# Designing a minibinder for a PqqD family chaperone

The target is the HPr-rel-A system PqqD family peptide chaperone from Noviherbaspirillum, or possibly one domain of it.

Target sequence: MKWKLRDGQSLRMLAGQDESVVYNDHSGDTHLLSAIAIAFLQHLRKSPDNLAGICAALANDWEFESDDELQQLVMSLADELDGLGLIEPCLP

Starting binder sequence: NPPPKLYALGDLRAYVFRDKNGEPVFVVYGPDRLNVKFATRRDAERFAEELEEEFGIEFEVVGNTLVAKNPEGVSDEDVEALVEYVWENIQ

Folding the sequences together gives this model.
């Protein structure tokens, strides 16, 4: 399954801090997210991807103790960001 | 109770602090908007009344968010005072 940013958004976000604000210009929704959640969103902003691709992208810039730790984190981030209405599955 | 943190989001500024339950409260301000987002609608409704009384700013309550009806008339100084008021009174 590929994920993408939810259609109809115009997100503002600031990278490089422990936590940062994500603001949707169109809806006015505001979120406080971790730096790695923002990196997840920035990756999808470039192109839709599946969780394996997201893991690979995050592994380039972020250090994890194991592949299992990274996979669990990415799955948890996908659930969180989907629940916040920020990402959605790509339709076939 | 940590003080508000300021985030620059292009021509918008976002102030973030936490309520008594540790949930984030946001004030987003720019040339054409002033929004205040709470963790609950109850807090949003409470502060709509308090902020109008204290600052003369009318808000529409949309979900958990206060949306200023006339944001262009609100100065940076008014926003900073509003942020401090909510931070001190959200306990």

All structures and changes in binding described here are computed predictions, unconfirmed by measurement.

## Round 1

Problem: What happens when binder Arg18, on strand 2, is changed to Ile?

Solution: The substitution ranks worse, so the starting design remains the incumbent. Arg18 forms a salt bridge with target Glu19, whereas Ile finds no lasting contact. Losing that charge pair is the likely cost.

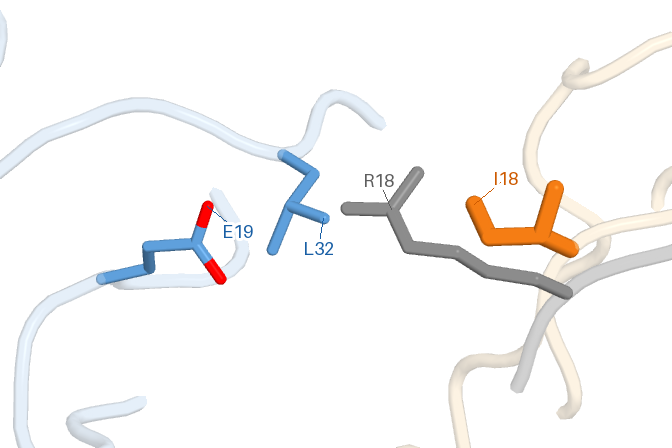
Arg18 to Ile beside target Glu19 and Leu32, with the old side chain gray, the new one orange and target residues blue. Only one of the repeated predictions is pictured each time, with dashes for its possible hydrogen bonds; some don't hold up in repeat predictions, and the text doesn't count them.

## Round 2

Problem: How does Leu9 to Glu, on the binder's first strand, fare?

Solution: It comes out ahead in the prediction and becomes the incumbent. Leu9 rests against target Arg12 and Val21. Glu keeps the backbone hydrogen bond to target Arg12, adds a salt bridge to it, and lies against target Met13 and Leu14. Binder Tyr7 also reaches target Leu32. Pairing an acid with the arginine plausibly outweighs the lost Val21 contact.

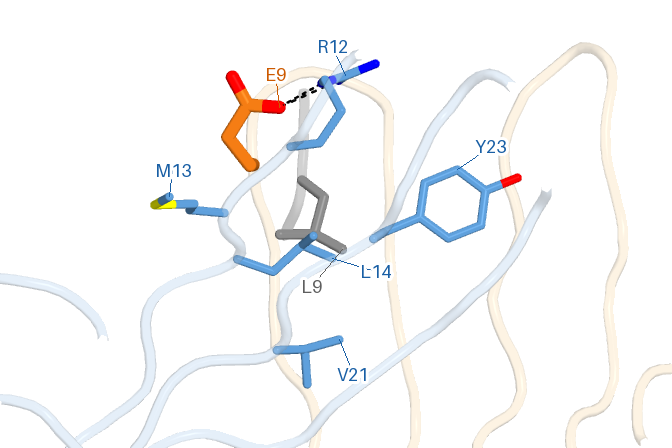
Leu9 to Glu with target Arg12, Met13, Leu14 and Val21.

## Round 3

Problem: What follows from Ala8 to Met, Arg13 to Val and Arg33 to Glu, on binder strands 1, 2 and 4?

Solution: The ranking is about level, and the incumbent stays. Positions 8 and 13 only graze the target in either form. Arg33 pairs with target Asp25 but sits near the like-charged target Arg12. Glu33 hydrogen-bonds to target Tyr23 and leans on it, but brings negative charge near Asp25. Gains and losses may cancel.

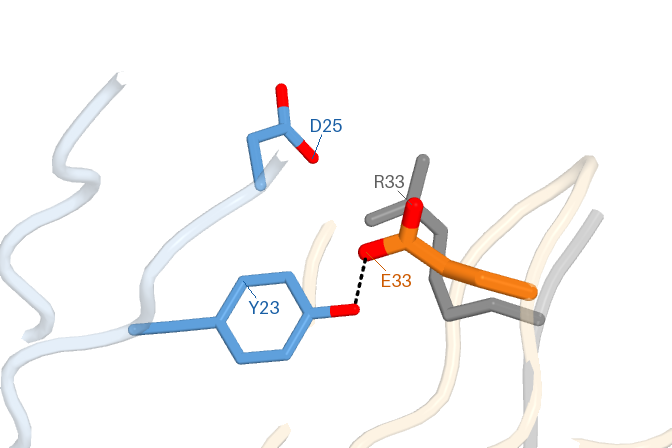
Arg33 to Glu with target Tyr23 and Asp25.

## Round 4

Problem: What is the effect of Tyr29 to Gln on binder strand 3?

Solution: This substitution is computed to be favorable and is carried forward. Neither side chain stays in contact with the target, and binder Leu12 loses its contact with target Leu14. The contacts do not explain the gain.

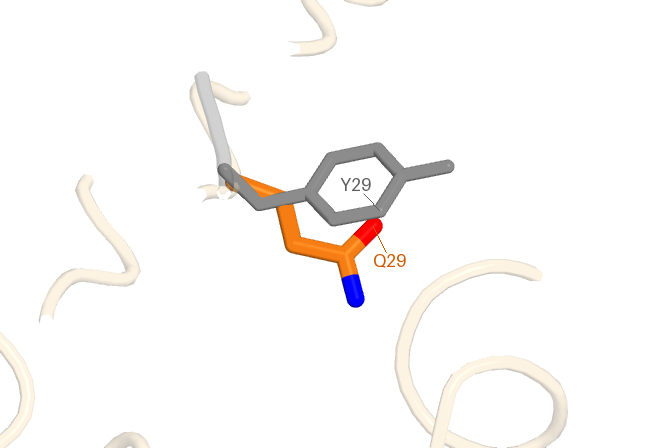
Tyr29 to Gln, with no target residue near enough to draw.

## Round 5

Problem: How does Gly30 to His, also on binder strand 3, compare with the incumbent?

Solution: It ranks worse and is dropped. His hydrogen-bonds to target Arg12, where Gly made no stable contact. Elsewhere, binder Leu12 and Val28 gain contacts, but binder Tyr7 loses target Ser20 and Leu32, and binder Phe26 loses target Val21. That rearrangement may cost more than the new bond supplies.

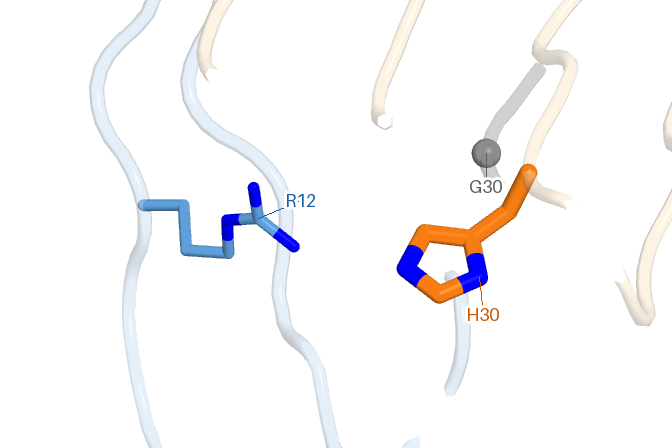
Gly30 to His with target Arg12.

## Round 6

Problem: How does the binder fare with Tyr7 to Leu on strand 1, Gly10 to Ala in the next loop, and Arg18 to Lys on strand 2?

Solution: The combination comes out behind in the prediction, leaving the incumbent in place. Tyr7 spans target Leu14, Gly16, Ser20, Val21 and Leu32, while the smaller Leu covers only target Leu14 through Gly16. Binder positions 10 and 18 are marginal here, before and after. Reduced coverage at position 7 is a plausible cause, though it is not isolated.

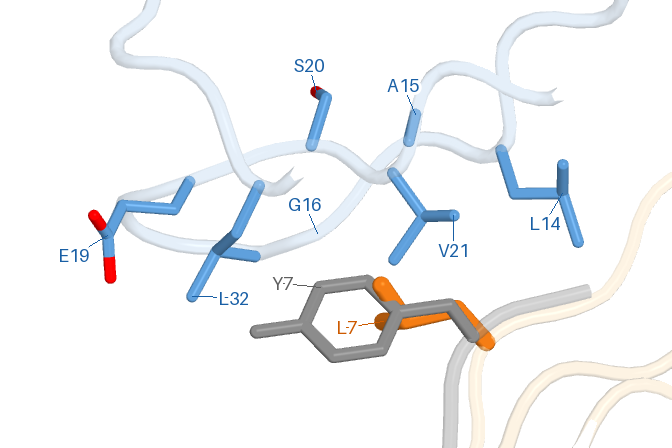
Tyr7 to Leu with target Leu14, Ala15, Gly16, Ser20, Val21 and Leu32.

## Round 7

Problem: What if Gly30 to His is combined with Lys69 to Glu and Asn70 to Val in a binder loop?

Solution: The result is roughly a tie, so nothing is kept. His30 now merely brushes target Asp25, and neither loop position engages the target. Binder Arg33 gains a hydrogen bond to the backbone of target Asp25, while binder Tyr7 and Phe26 again lose packing. The contacts do not settle why this differs from round 5.

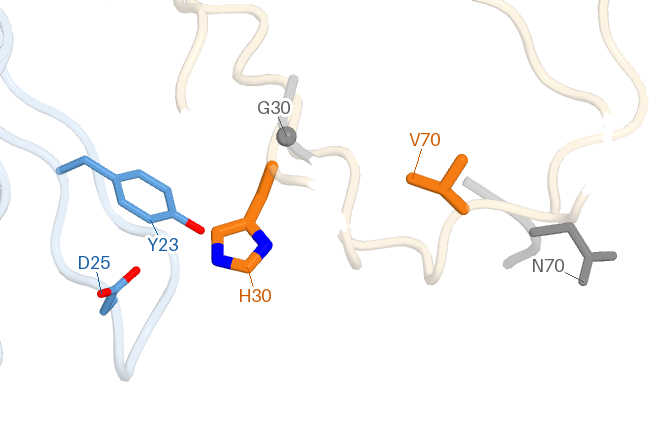
Gly30 to His and Asn70 to Val, with target Tyr23 and Asp25.

## Round 8

Problem: What does Phe26 to Arg on binder strand 3 do?

Solution: It ranks far worse and is discarded. Phe26 sits against target Val21, Thr30, His31 and Leu32. With Arg, the complex cannot be modelled with confidence, so no new contacts can be described. A charged side chain probably suits this largely nonpolar patch poorly.

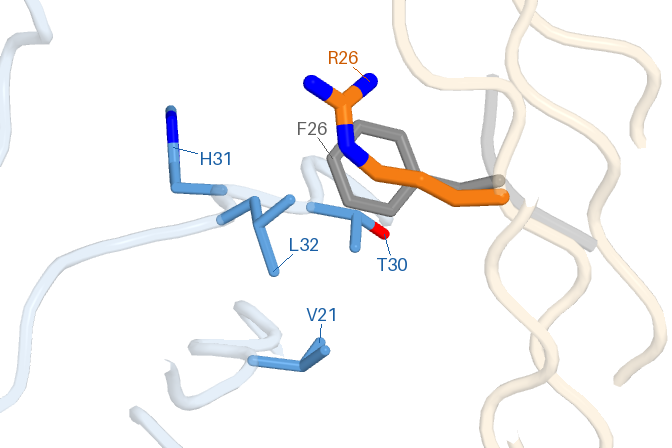
Phe26 to Arg with target Val21, Thr30, His31 and Leu32.

## Round 9

Problem: How do Phe26 to Ile and Gly30 to His on binder strand 3 fare alongside Pro31 to Arg in the following loop?

Solution: Together they rank better and form the new incumbent. Ile26 keeps nonpolar contact with target Thr30 and His31, giving up Val21 and Leu32, and binder Val16 now meets target Leu32. His30 hydrogen-bonds to target Arg12 and Tyr23 and rests against the tyrosine. Arg31, unlike the uninvolved Pro, forms a salt bridge with target Asp25, which binder Arg33 relinquishes.

No single substitution can take the credit. Since His30 alone ranked worse, its value seems to depend on its neighbors.

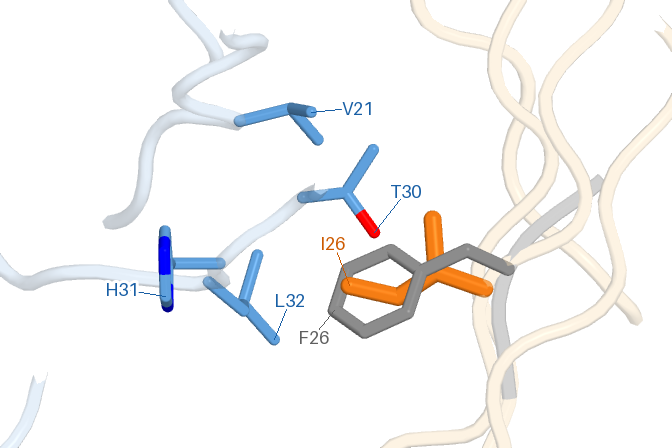
Phe26 to Ile with target Val21, Thr30, His31 and Leu32.

## Round 10

Problem: What comes of Val28 to Thr on binder strand 3, Arg31 to His in the loop, and Lys37 to Arg on strand 4?

Solution: The set is computed to be strongly unfavorable, and the incumbent stands. Thr28 still meets target Tyr23 but trades packing against target Thr30 for a hydrogen bond. Binder His31 loses the salt bridge to target Asp25. Arg37 retains the bond to the target's Thr30 backbone but loses the salt bridge to target Asp29. The missing charge pairs are likely contributors, and keeping a positive charge at 37 does not guarantee its pairing.

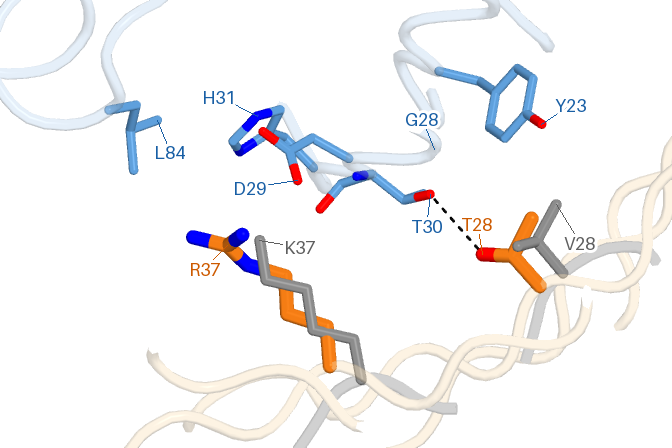
Val28 to Thr and Lys37 to Arg, with target Tyr23, Asp29 and Thr30.

## Round 11

Problem: What about Ala14 to Val and Arg18 to Gln on binder strand 2, with Val28 to Ala on strand 3?

Solution: This variant falls far behind in the prediction and is set aside. Val14 touches target Val21 as Ala did. Gln18 loses the salt bridge to target Glu19, and Ala28 keeps target Tyr23 but no longer reaches Thr30. Binder Arg31 also parts from target Asp25. The loss at 18 echoes round 1, but any of these changes could contribute.

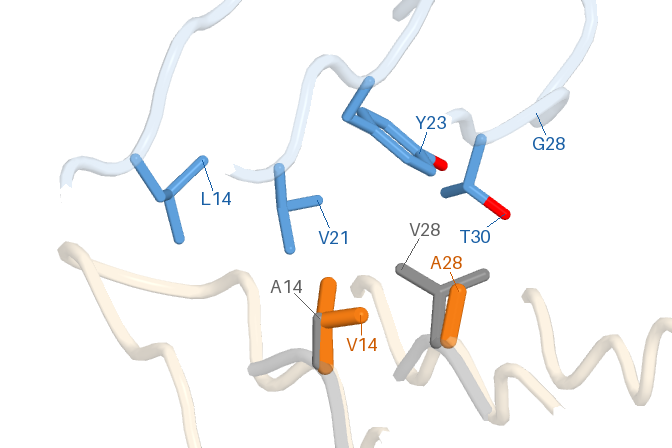
Val28 to Ala and Ala14 to Val, with target Val21, Tyr23 and Thr30.

## Round 12

Problem: What happens with His30 to Leu on binder strand 3?

Solution: Leu ranks far worse, so His stays. Leu still lies against target Tyr23 but cannot replace the histidine's hydrogen bonds to that residue and target Arg12. The salt bridges from binder Glu9 to target Arg12 and binder Arg31 to target Asp25 also disappear, as does binder Arg33's bond to the target's His26 backbone. In this incumbent, His30 appears to organize a polar network.

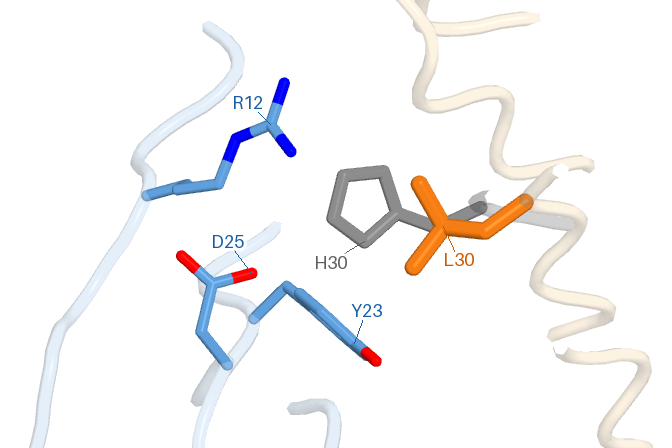
His30 to Leu with target Arg12, Tyr23 and Asp25.

## Round 13

Problem: How does Arg33 to Leu on binder strand 4 compare?

Solution: The substitution is computed to be highly unfavorable and is not kept. Arg33 hydrogen-bonds to target Tyr23 and the backbone of target Asp25 and His26, and touches target Gly28. Leu only rests on Tyr23, and binder Arg31 loses its salt bridge. Glu33, tolerated in round 3's different setting, also bonded to Tyr23, so hydrogen bonding may matter more here than charge.

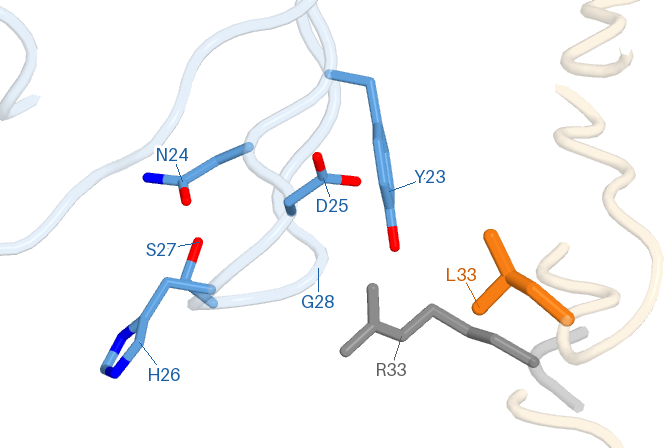
Arg33 to Leu with target Tyr23, Asp25, His26 and Gly28.

## Round 14

Problem: What results from Tyr7 to Leu and Glu9 to Arg on binder strand 1, plus Lys37 to Met on strand 4?

Solution: The design comes out far behind in the prediction, and the incumbent holds. Leu7 loses target Ala15. Arg9 keeps the backbone bond to target Arg12 and adds one to the target's Met13 backbone, but forfeits the salt bridge. Met37 merely touches target Thr30, losing Lys37's hydrogen bond there and its pairing with target Asp29. Binder Arg31 loses target Asp25 too. Lost charge complementarity is a reasonable explanation, though the causes cannot be separated.

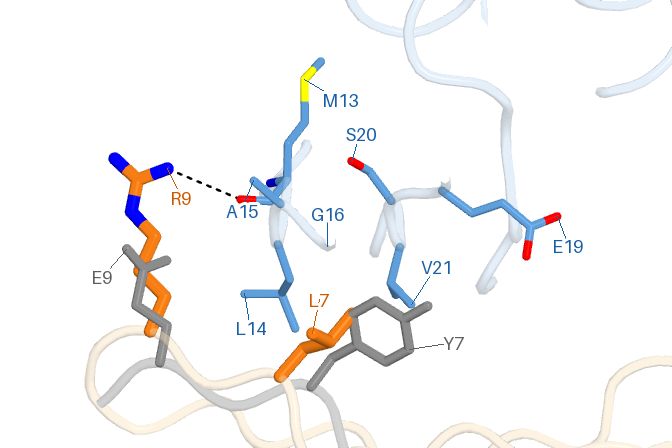
Tyr7 to Leu and Glu9 to Arg, with target Met13, Leu14, Ala15, Gly16 and Val21.

## Round 15

Problem: What is the effect of Val28 to Ile on binder strand 3?

Solution: Ile ranks worse, and Val is retained. Both sit against target Tyr23 and Thr30, so the contacts offer no explanation. The extra carbon may crowd a snug site.

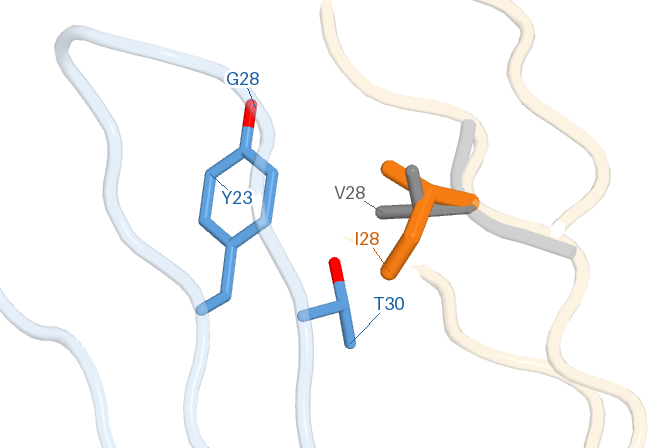
Val28 to Ile with target Tyr23, Gly28 and Thr30.

## Round 16

Problem: How does Arg42 to Glu in the binder's first helix fare?

Solution: The prediction is essentially unchanged, as is the incumbent. Neither residue holds a contact with the target, which probably explains why reversing the charge matters so little.

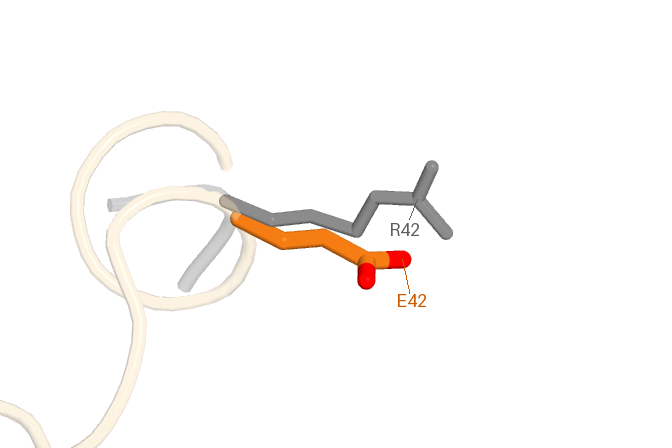
Arg42 to Glu, with no target residue within drawing range.

## Round 17

Problem: What does Lys5 to Val on binder strand 1 do?

Solution: It ranks about the same and is not adopted. Lys5 only skims target Gly16 and Gln17, and Val has no persistent contact, so there seems little to lose.

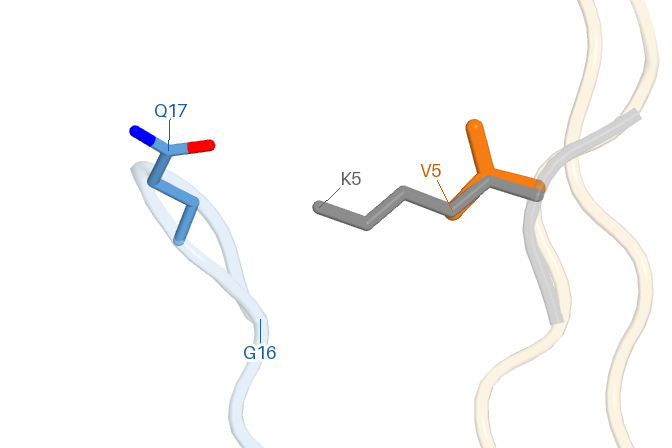
Lys5 to Val with target Gly16 and Gln17.

## Round 18

Problem: What follows from Leu12 to Phe and Arg18 to Met on binder strand 2, with Pro24 to Thr on strand 3?

Solution: The trio ranks far worse and is rejected. Phe12 keeps target Leu14 and Tyr23 but exchanges target Arg12 for Val21. That arginine also loses its backbone bond with binder Glu9 and its salt bridge with binder Asp11. Met18 cannot pair with target Glu19, and Thr24 hardly reaches target Leu32, which Pro rested against. The bulky ring may disturb the Arg12 site, but the other losses could matter as much.

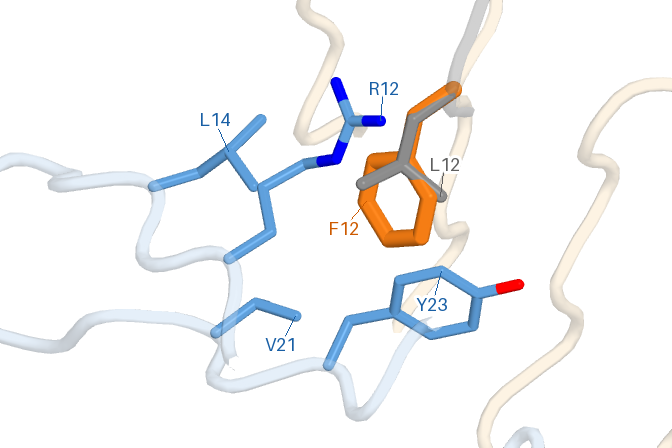
Leu12 to Phe with target Arg12, Leu14, Val21 and Tyr23.

## What this target wants from a binder

The best design is the round 9 incumbent, carrying Leu9 to Glu, Phe26 to Ile, Tyr29 to Gln, Gly30 to His and Pro31 to Arg. It ranks far better than the start, and its interface is predicted with confidence.

Final binder sequence: NPPPKLYAEGDLRAYVFRDKNGEPVIVVQHRDRLNVKFATRRDAERFAEELEEEFGIEFEVVGNTLVAKNPEGVSDEDVEALVEYVWENIQ

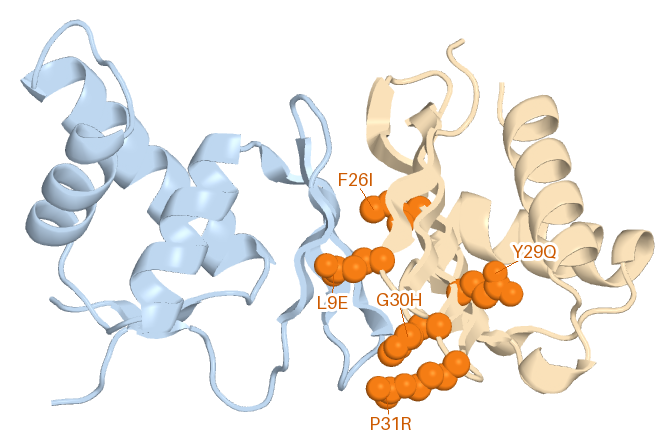
The final complex, target pale blue and binder pale orange, with side chains that differ from the start as orange spheres.

The predictions favor charges matched to the target's: binder Glu9 and Asp11 at target Arg12, binder Arg18 at target Glu19, binder Arg31 at target Asp25, and binder Lys37 at target Asp29. Around target Tyr23, they favor hydrogen-bonding side chains at binder positions 30 and 33, with His30 helping only in the company of Ile26 and Arg31.

The modelled packing comes from binder Tyr7, Leu12, Ala14, Val16, Pro24, Ile26 and Val28, covering target Leu14, Val21, Tyr23, Thr30 and Leu32. Position 26 appears to need a nonpolar residue, and Val ranks best of those tried at 28. Gln29 is favored for reasons the contacts leave open, while positions 5 and 42 look permissive.

The predictions argue against Arg at binder position 26, Leu at 30 or 33, and removing the charge at 18. Shrinking Tyr7 and enlarging Leu12 are also suspect, though both were tried only in combinations.